The target is UPF0033 domain-containing protein: MTSDQMLDVTGLACPMPIIRTKKKMNDLAEGQVLEIHATDKGAKADLAAWAKSSGHELITQTEEGHVLKFWVRKGS

The starting antibody Fv, numbered sequentially along each chain, is: VH: EVQLVQSGAEVKKPGASVKVSCKASGYTFTKHTIHWVRQAPGQGLEWIGWIYPGAGQTTYRRKFQGRVTMTADTSTSTVYMELSSLRSEDTAVYYCARLEFNLLTGELDMYWGQGTLVTVSS VL: DVQVTQSPSSLSASVGDRVTITCRSSQSVEDETEEPSVSWYLHKPGKAPQLLIYYNDERASGVPDRFSGSGSGTDFTLTISSLQPEDFATYYCQQDRKPPLTFGQGTKVEIK

Predicted starting complex, target first:
């Protein structure tokens, strides 16, 4: 899965991953994709809820070992 | 109203273990990470680690790895922090804490337990 | 580990004074947006710590606007624009960009 920018929030406890994701999204233009790497399993629920409420699209997510990866497309 | 209520003060001898509890109420226990932080007398704050109760996932600061164990009991909404092989420098007030980020408003709150004094003395 | 060092270790001030506390990290704590990942806490004896500022310059819920954070790279400041009686406390900075999370040693603000 390709992305326009990547954010590394591995090692951070919730809610830090979502706070930093929200801030990083401001650097992207509508339609661009942010790739997010996290290790706190609580980040999955936070990111899904935030993307939905903010009008973004959670395209897919994977887990490679203990690292969760998310791809979120910026909406309007 | 979020509350974190900790167990009472403990006095321990060097080499012993201590288990501090933190009972949570007012929110969905399994969906929020709990941090543990301590403050030794005359010293600053020191992060110990965190636990995500929903998956039993823990992360410990390297200096505590091998001596600290954090667990969660979802039936009682309680997290525990156990520190073993106690030394005099482990004398401190131990806090549990939880951050809450409101996804709709973007506001961040922090909730702390009242603290638990653990004294390690001969 | 990223070391975080505050200055001064203590200061004396009067109600109404402007107070500035600085925090220096041993490495950059800026994320990919060039925003520092630094928080500030207030701690009074016998009470739990209180979060004041997160993500460099964001105030936590309910924190008065006399508290402000700023900084870049490795240098960060907390400013109290007009010190109030309830502000006499020890203040801590914390970085959360690079695990493990680390606190500064604290700055005690005392009544003059």
């Amino acid at each position: 899965m390709t992305s326009d920018q990547m954010l590394d929030v591995t090692g951070l406890a919730c809610p830090m991953p979502i706070i930093r994701t929200k801030k990083k999204m401001n650097d992207l233009a509508e339609g661009q994709v942010l790739e997010i790497h996290a290790t706190d399993k609580g980040a999955k629920a936070d990111l899904a809820a935030w993307a939905k409420s903010s009008g973004h699209e959670l395209i897919t997510q994977t887990e490679e070992g203990h690292v969760l990866k998310f791809w979120v497309r910026k909406g309007s | 109203e979020v509350q974190l209520v900790q167990s009472g003060a403990e006095v321990k001898k060097p080499g012993a273990s201590v288990k501090v509890s933190c009972k949570a109420s007012g929110y969905t226990f399994t969906k929020h990470t709990i941090h543990w932080v301590r403050q030794a007398p005359g010293q600053g704050l020191e992060w110990i680690g965190w636990i995500y109760p929903g998956a039993g996932q823990t992360t410990y600061r390297r200096k505590f790895q091998g001596r600290v164990t954090m667990t969660a009991d979802t039936s009682t909404s309680t997290v525990y922090m156990e520190l073993s092989s106690l030394r005099s420098e482990d004398t401190a007030v131990y806090y549990c804490a939880r951050l809450e980020f409101n996804l709709l408003t973007g506001e961040l709150d922090m909730y702390w337990g009242q603290g638990t004094l653990v004294t390690v003395s001969s | 580990d990223v070391q975080v060092t505050q200055s001064p270790s203590s200061l004396s001030a009067s109600v109404g004074d402007r107070v500035t506390i600085t925090c220096r990290s041993s490495q950059s704590v800026e994320d990919e947006t060039e925003e520092p990942s630094v928080s500030w806490y207030l701690h009074k004896p016998g009470k739990a710590p209180q979060l004041l500022i997160y993500y460099n310059d964001e105030r936590a819920s309910g924190v008065p606007d006399r508290f402000s954070g700023s900084g870049s790279g490795t240098d960060f400041t907390l400013t109290i624009s007009s010190l109030q009686p309830e502000d006499f406390a020890t203040y801590y900075c914390q970085q959360d960009r690079k695990p493990p999370l680390t606190f500064g040693q604290g700055t005690k603000v005392e009544i003059k």

All structures and outcomes described here are computational predictions rather than measurements.

The first trial, VH Leu99Ile, is predicted to leave binding unchanged. Both isomers rest against target Pro15 from CDR-H3, so the position of the branch appears unimportant. The starting design remains the current lead.

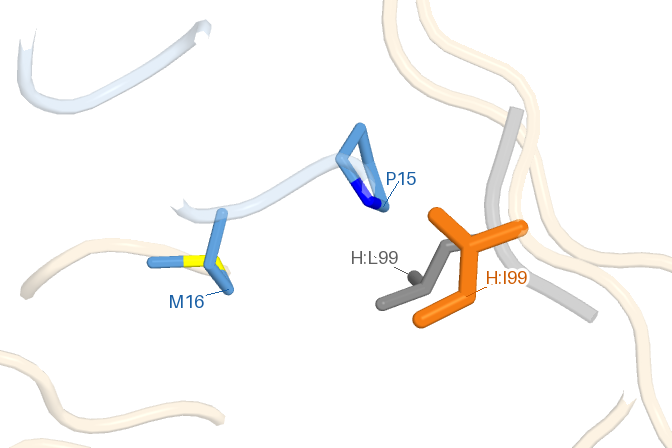
VH Leu99Ile is shown with the old side chain in gray, the new one in orange, and target Pro15 and Met16 in blue. The close-ups each come from a single predicted structure, whose polar contacts are dashed; the discussion ignores those that don't recur across predictions.

In the computational screen, VL Ser37Asp + VL Arg97Glu makes little difference to binding. Both acids, in CDR-L1 and CDR-L3 respectively, form salt bridges with target Arg20, which previously faced the like charge of VL Arg97. Packing lost elsewhere, on target Leu7, Ile18 and Ile19, may offset this. Neither mutation is kept.

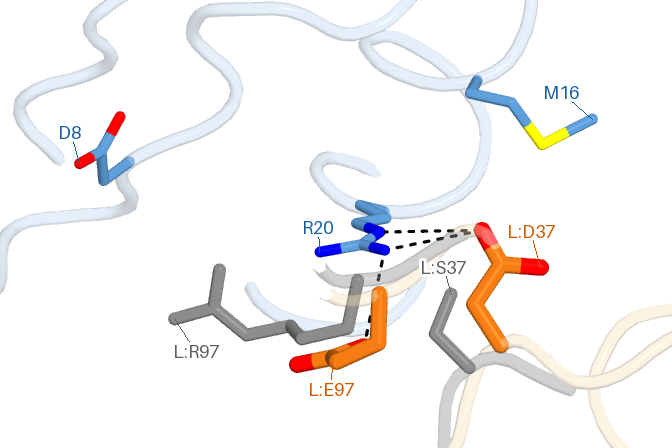
VL Ser37Asp + VL Arg97Glu is shown with target Asp8, Met16 and Arg20.

The VH Leu99His variant is expected to bind about as strongly as the current lead, which stays in place. Histidine preserves the contact with target Pro15, suggesting that the site also tolerates a polar ring.

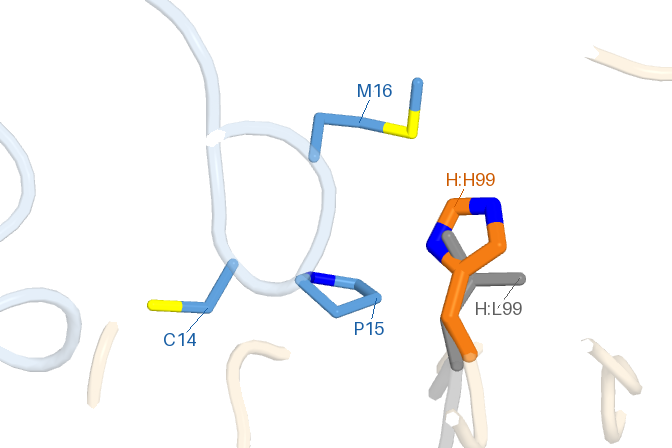
VH Leu99His is shown with target Cys14, Pro15 and Met16.

With VL Asp31Tyr, the design ranks higher in predicted binding and becomes the current lead. The CDR-L1 aspartate only grazes target Arg20, and tyrosine has no consistent partner, so direct contacts do not explain the gain. The effect may be indirect, since nearby VL Glu34 now lies against target Leu7 and Asp8 and hydrogen-bonds to the latter's backbone.

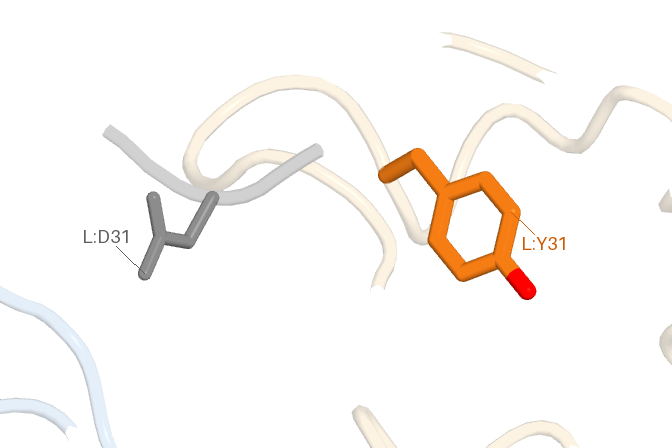
VL Asp31Tyr is shown with the old binder overlaid on the new pose and no target residue near enough to draw.

VL Arg97Asp, placed in the current lead, shifts modelled binding unfavorably. In this background, the arginine hydrogen-bonds to the backbone of target Asp8. Aspartate trades that bond for a salt bridge with target Arg20, and VL Glu34 loses its new contacts. Complementary charge apparently does not repay these losses.

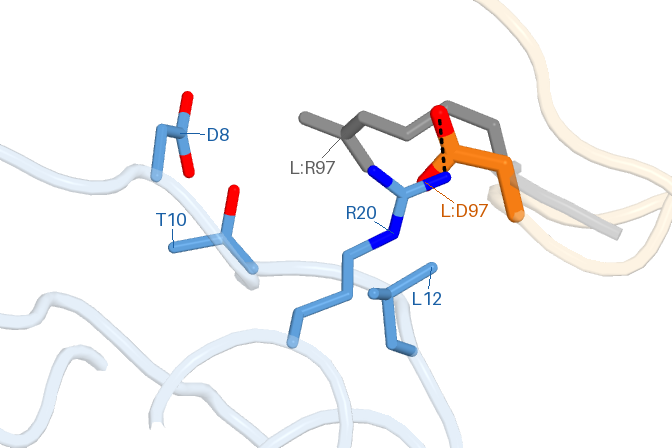
VL Arg97Asp is shown with target Asp8, Thr10, Leu12 and Arg20.

VL Arg97Lys seems to hurt binding in the model. Lysine lies against target Arg20 but lacks the bond to the target Asp8 backbone. Positive charge alone therefore seems insufficient, and arginine's reach and hydrogen-bonding geometry may be what counts.

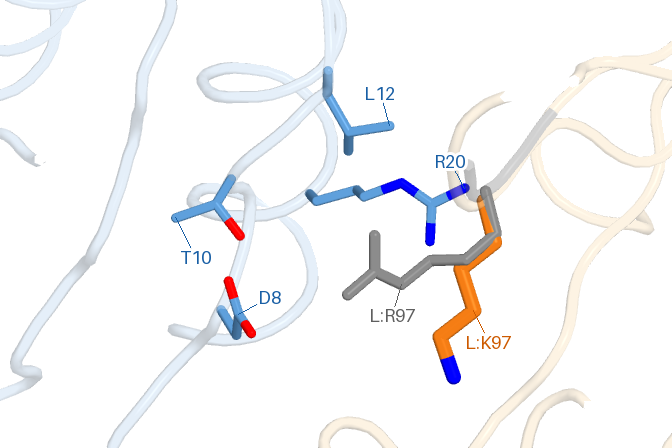
VL Arg97Lys is shown with target Asp8, Thr10, Leu12 and Arg20.

Next comes VH Leu103Trp + VH Gly106Asp, which is predicted to improve binding. In CDR-H3, leucine contacts only target Ala49, whereas the larger tryptophan spans the target's helical residues Ile18, Ala49 and Trp50. It also hydrogen-bonds to target Ser53 and, through its own backbone, to target Lys22. Aspartate forms a salt bridge with that lysine, which glycine scarcely reached. Both mutations join the current lead, although their contributions cannot be separated.

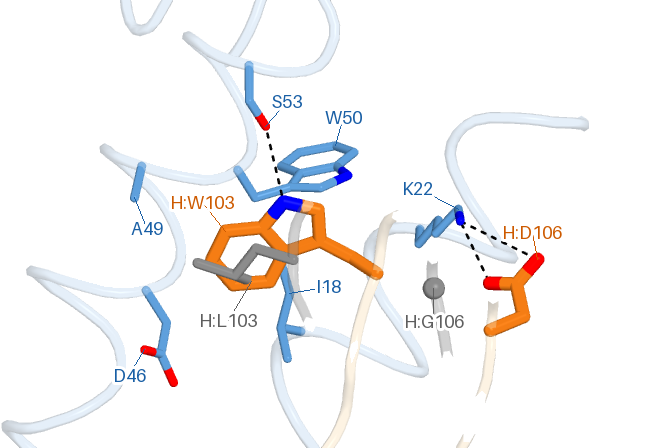
VH Leu103Trp + VH Gly106Asp is shown with target Ile18, Lys22, Asp46, Ala49, Trp50 and Ser53.

In the screen, VH Tyr52Asn is computed to strengthen binding and is carried forward. The CDR-H2 tyrosine leans on target Lys41 and Gly42, while asparagine hydrogen-bonds to Asp40 in the same target loop. VH Trp50 also gains a bond to the target Gly11 backbone. A compact hydrogen-bond donor may suit this loop better than a bulky ring.

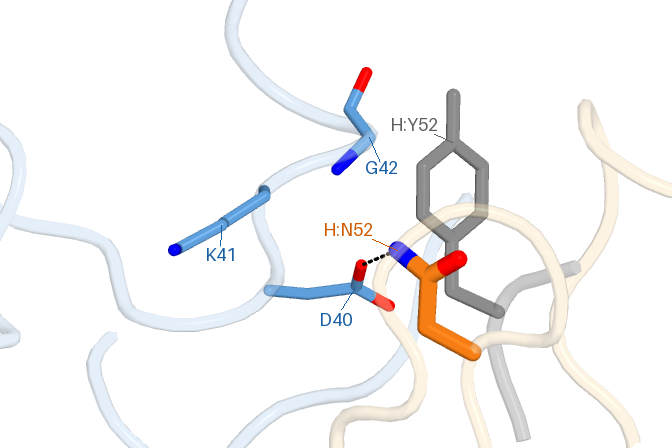
VH Tyr52Asn is shown with target Asp40, Lys41 and Gly42.

The VH Trp50Tyr + VH Gln57Ile variant is expected to bind far more weakly than the current lead. Tyrosine keeps the bond to target Gly11 and the packing on Ala13, but gives up tryptophan's packing on target Gly11, Leu12 and Asp40. Isoleucine cannot replace glutamine's hydrogen bonds to the backbone of target Thr39 and Lys41, and makes no lasting contact. Either CDR-H2 mutation, or both, could be responsible.

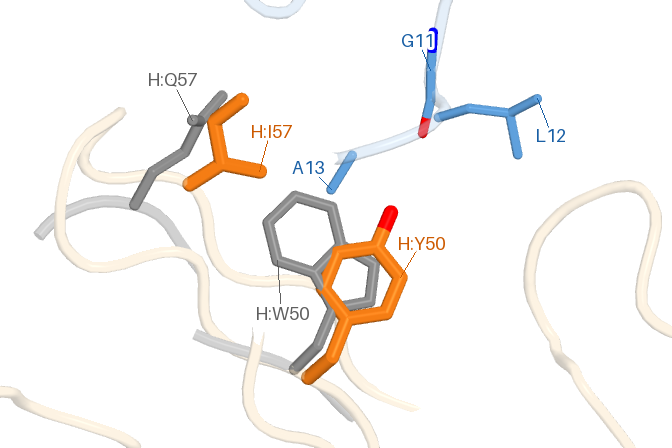
VH Trp50Tyr + VH Gln57Ile is shown with target Gly11, Leu12 and Ala13, the old binder overlaid on the new pose.

With VH Phe101Trp + VL Glu58Thr, predicted binding falls below that of the current lead. The larger CDR-H3 ring covers the same target residues, Pro15 and Ile19, while threonine in CDR-L2 forfeits the salt bridge to target Lys23. VH Trp103 also loses its contacts with target Lys22, Ala49 and Ser53. The cost cannot be assigned to one mutation.

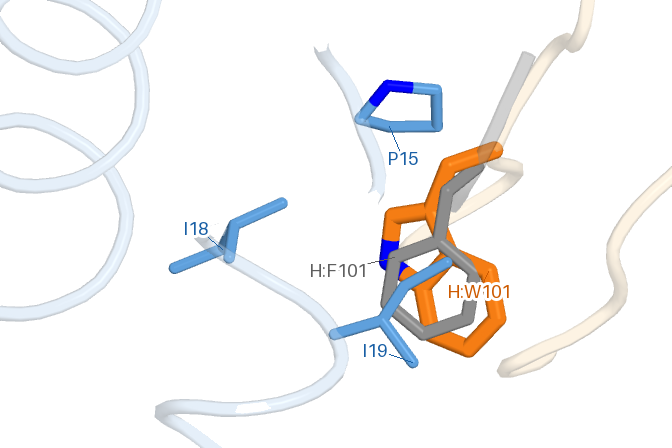
VH Phe101Trp is shown with target Pro15, Ile18 and Ile19.

VH Phe101Ile, introduced alone into the current lead, lowers computed affinity. Isoleucine still meets target Pro15 and Ile19, yet VH Trp103 loses the same three contacts. Since both replacements share this pattern, phenylalanine may help hold the loop in a shape that seats VH Trp103.

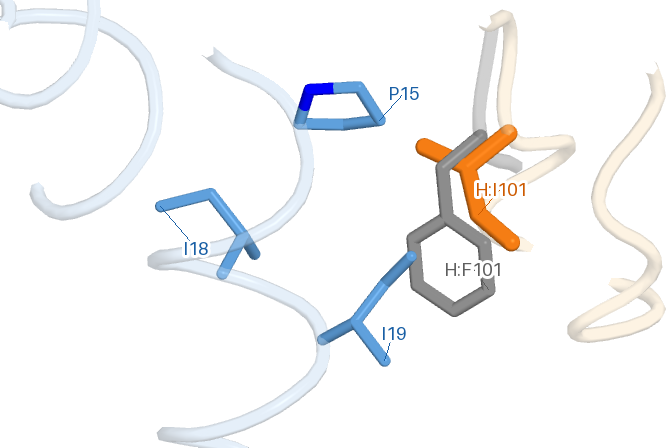
VH Phe101Ile is shown with target Pro15, Ile18 and Ile19.

VL Tyr55Gln seems not to matter for predicted binding and is not retained. This CDR-L2 position keeps its contact with target Arg20 but releases target Lys23. A new salt bridge between that lysine and VL Asp57 may compensate.

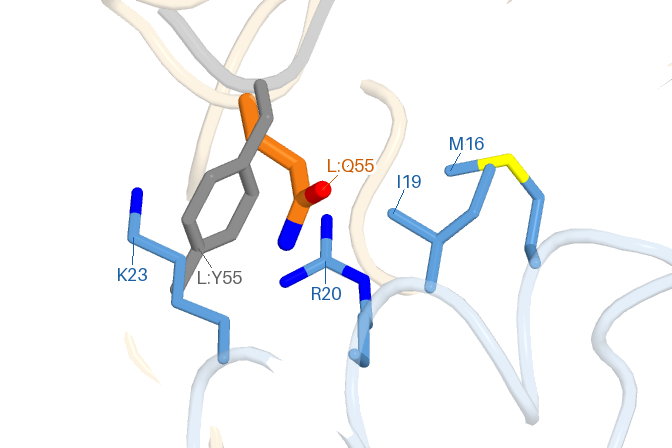
VL Tyr55Gln is shown with target Met16, Ile19, Arg20 and Lys23.

Another trial is VL Arg97Glu, which worsens modelled binding. Glutamate pairs with target Arg20 but, like aspartate and lysine, loses the bond to the target Asp8 backbone. Its earlier neutral result came alongside VL Ser37Asp, in a design that had no such bond to lose, which may explain the difference.

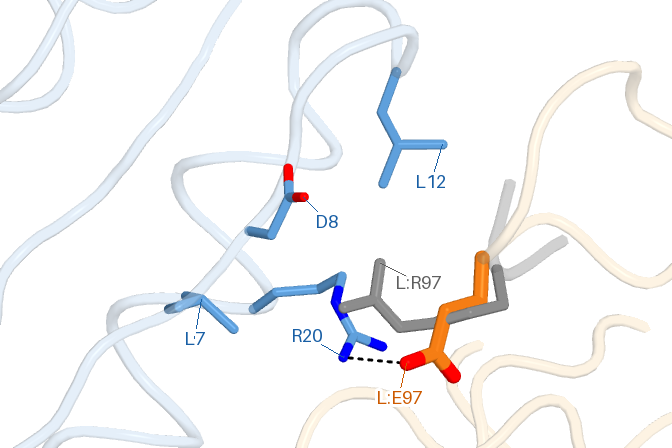
VL Arg97Glu is shown with target Leu7, Asp8, Leu12 and Arg20.

In the screen, VH Trp50Asn + VL Pro99His is predicted to weaken binding greatly. Asparagine only brushes target Ala13, abandoning tryptophan's broad packing and its bond to target Gly11. VH Thr33 and VH Gln57 also lose contact with target Asp40. Histidine in CDR-L3 keeps proline's packing on target Gly11 and adds a bond to its backbone. Removal of the tryptophan is the likelier cause, although it is not tested alone.

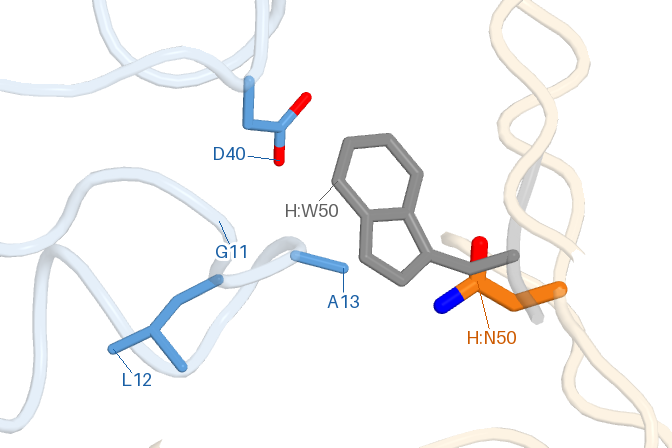
VH Trp50Asn is shown with target Gly11, Leu12, Ala13 and Asp40.

The VH Gln57His variant is expected to bind more weakly than the current lead. Glutamine bonds to the backbone of target Thr39 and Lys41 and rests on Asp40 between them, whereas histidine hardly reaches target Thr39. The rigid ring probably cannot place its polar atoms where the flexible glutamine does.

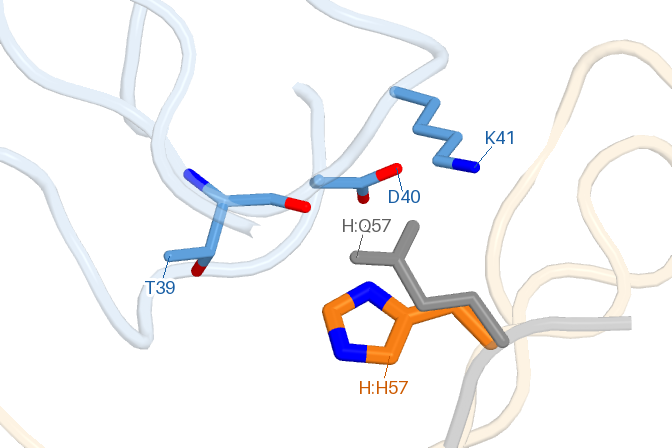
VH Gln57His is shown with target Thr39, Asp40 and Lys41.

With VL Lys98Arg, the design ranks alongside the current lead in predicted binding, and lysine is kept. Either CDR-L3 residue forms a salt bridge with target Asp8 and a hydrogen bond with target Thr10. Arginine's extra bond to that threonine's backbone brings no evident benefit.

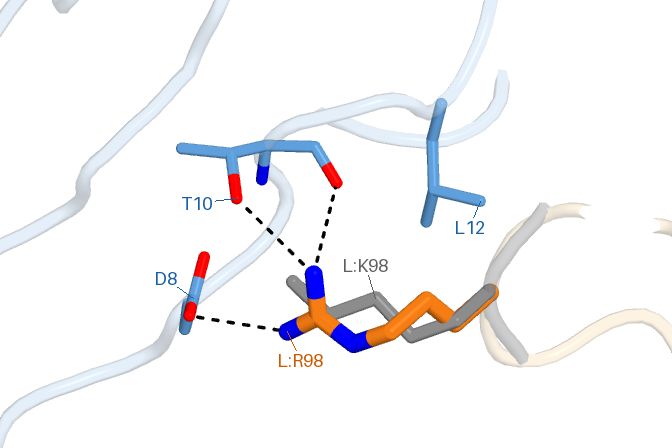
VL Lys98Arg is shown with target Asp8, Thr10 and Leu12.

The best design overall carries VH Tyr52Asn + VH Leu103Trp + VH Gly106Asp + VL Asp31Tyr. Its interface is modelled with confidence, and it is predicted to bind far better than the start. Its sequence is: VH: EVQLVQSGAEVKKPGASVKVSCKASGYTFTKHTIHWVRQAPGQGLEWIGWINPGAGQTTYRRKFQGRVTMTADTSTSTVYMELSSLRSEDTAVYYCARLEFNWLTDELDMYWGQGTLVTVSS VL: DVQVTQSPSSLSASVGDRVTITCRSSQSVEYETEEPSVSWYLHKPGKAPQLLIYYNDERASGVPDRFSGSGSGTDFTLTISSLQPEDFATYYCQQDRKPPLTFGQGTKVEIK

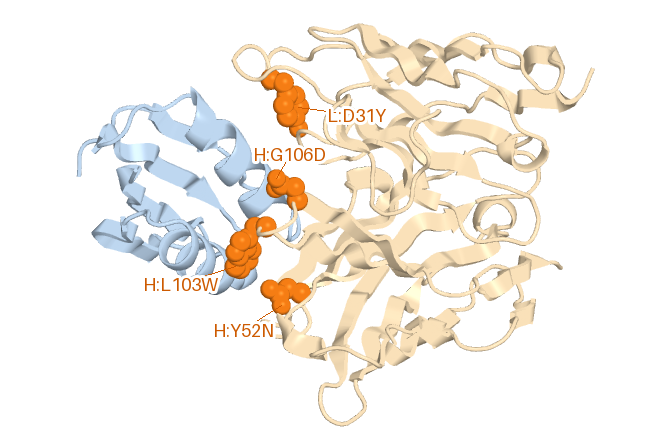
The final complex is shown with the target in pale blue, the binder in pale orange, and the side chains that differ from the start as orange spheres.

Against the target's loops, the predictions favor a broad aromatic surface accompanied by well-placed polar groups. VH Trp50 covers target Gly11 to Ala13, VH Thr33 and VH Asn52 hydrogen-bond to target Asp40, and VH Gln57 engages the backbone on either side of that aspartate. Target Asp8 is best met by arginine at VL 97 and either lysine or arginine at VL 98. Tyrosine is preferred to aspartate at VL 31, perhaps indirectly.

Against the helices, the predictions favor phenylalanine at VH 101 on target Ile19 and nearby Pro15, together with tryptophan at VH 103 on target Ala49 and Trp50. Acids at VH 106 and VL 58 pair with target Lys22 and Lys23, although neither is tested alone. VH 99 and VL 55 tolerate the replacements tried. The models argue against shrinking VH Trp50 in the combinations tested, removing the amide of VH Gln57, resizing VH Phe101, or trading the backbone hydrogen bond made by VL Arg97 for a salt bridge with target Arg20.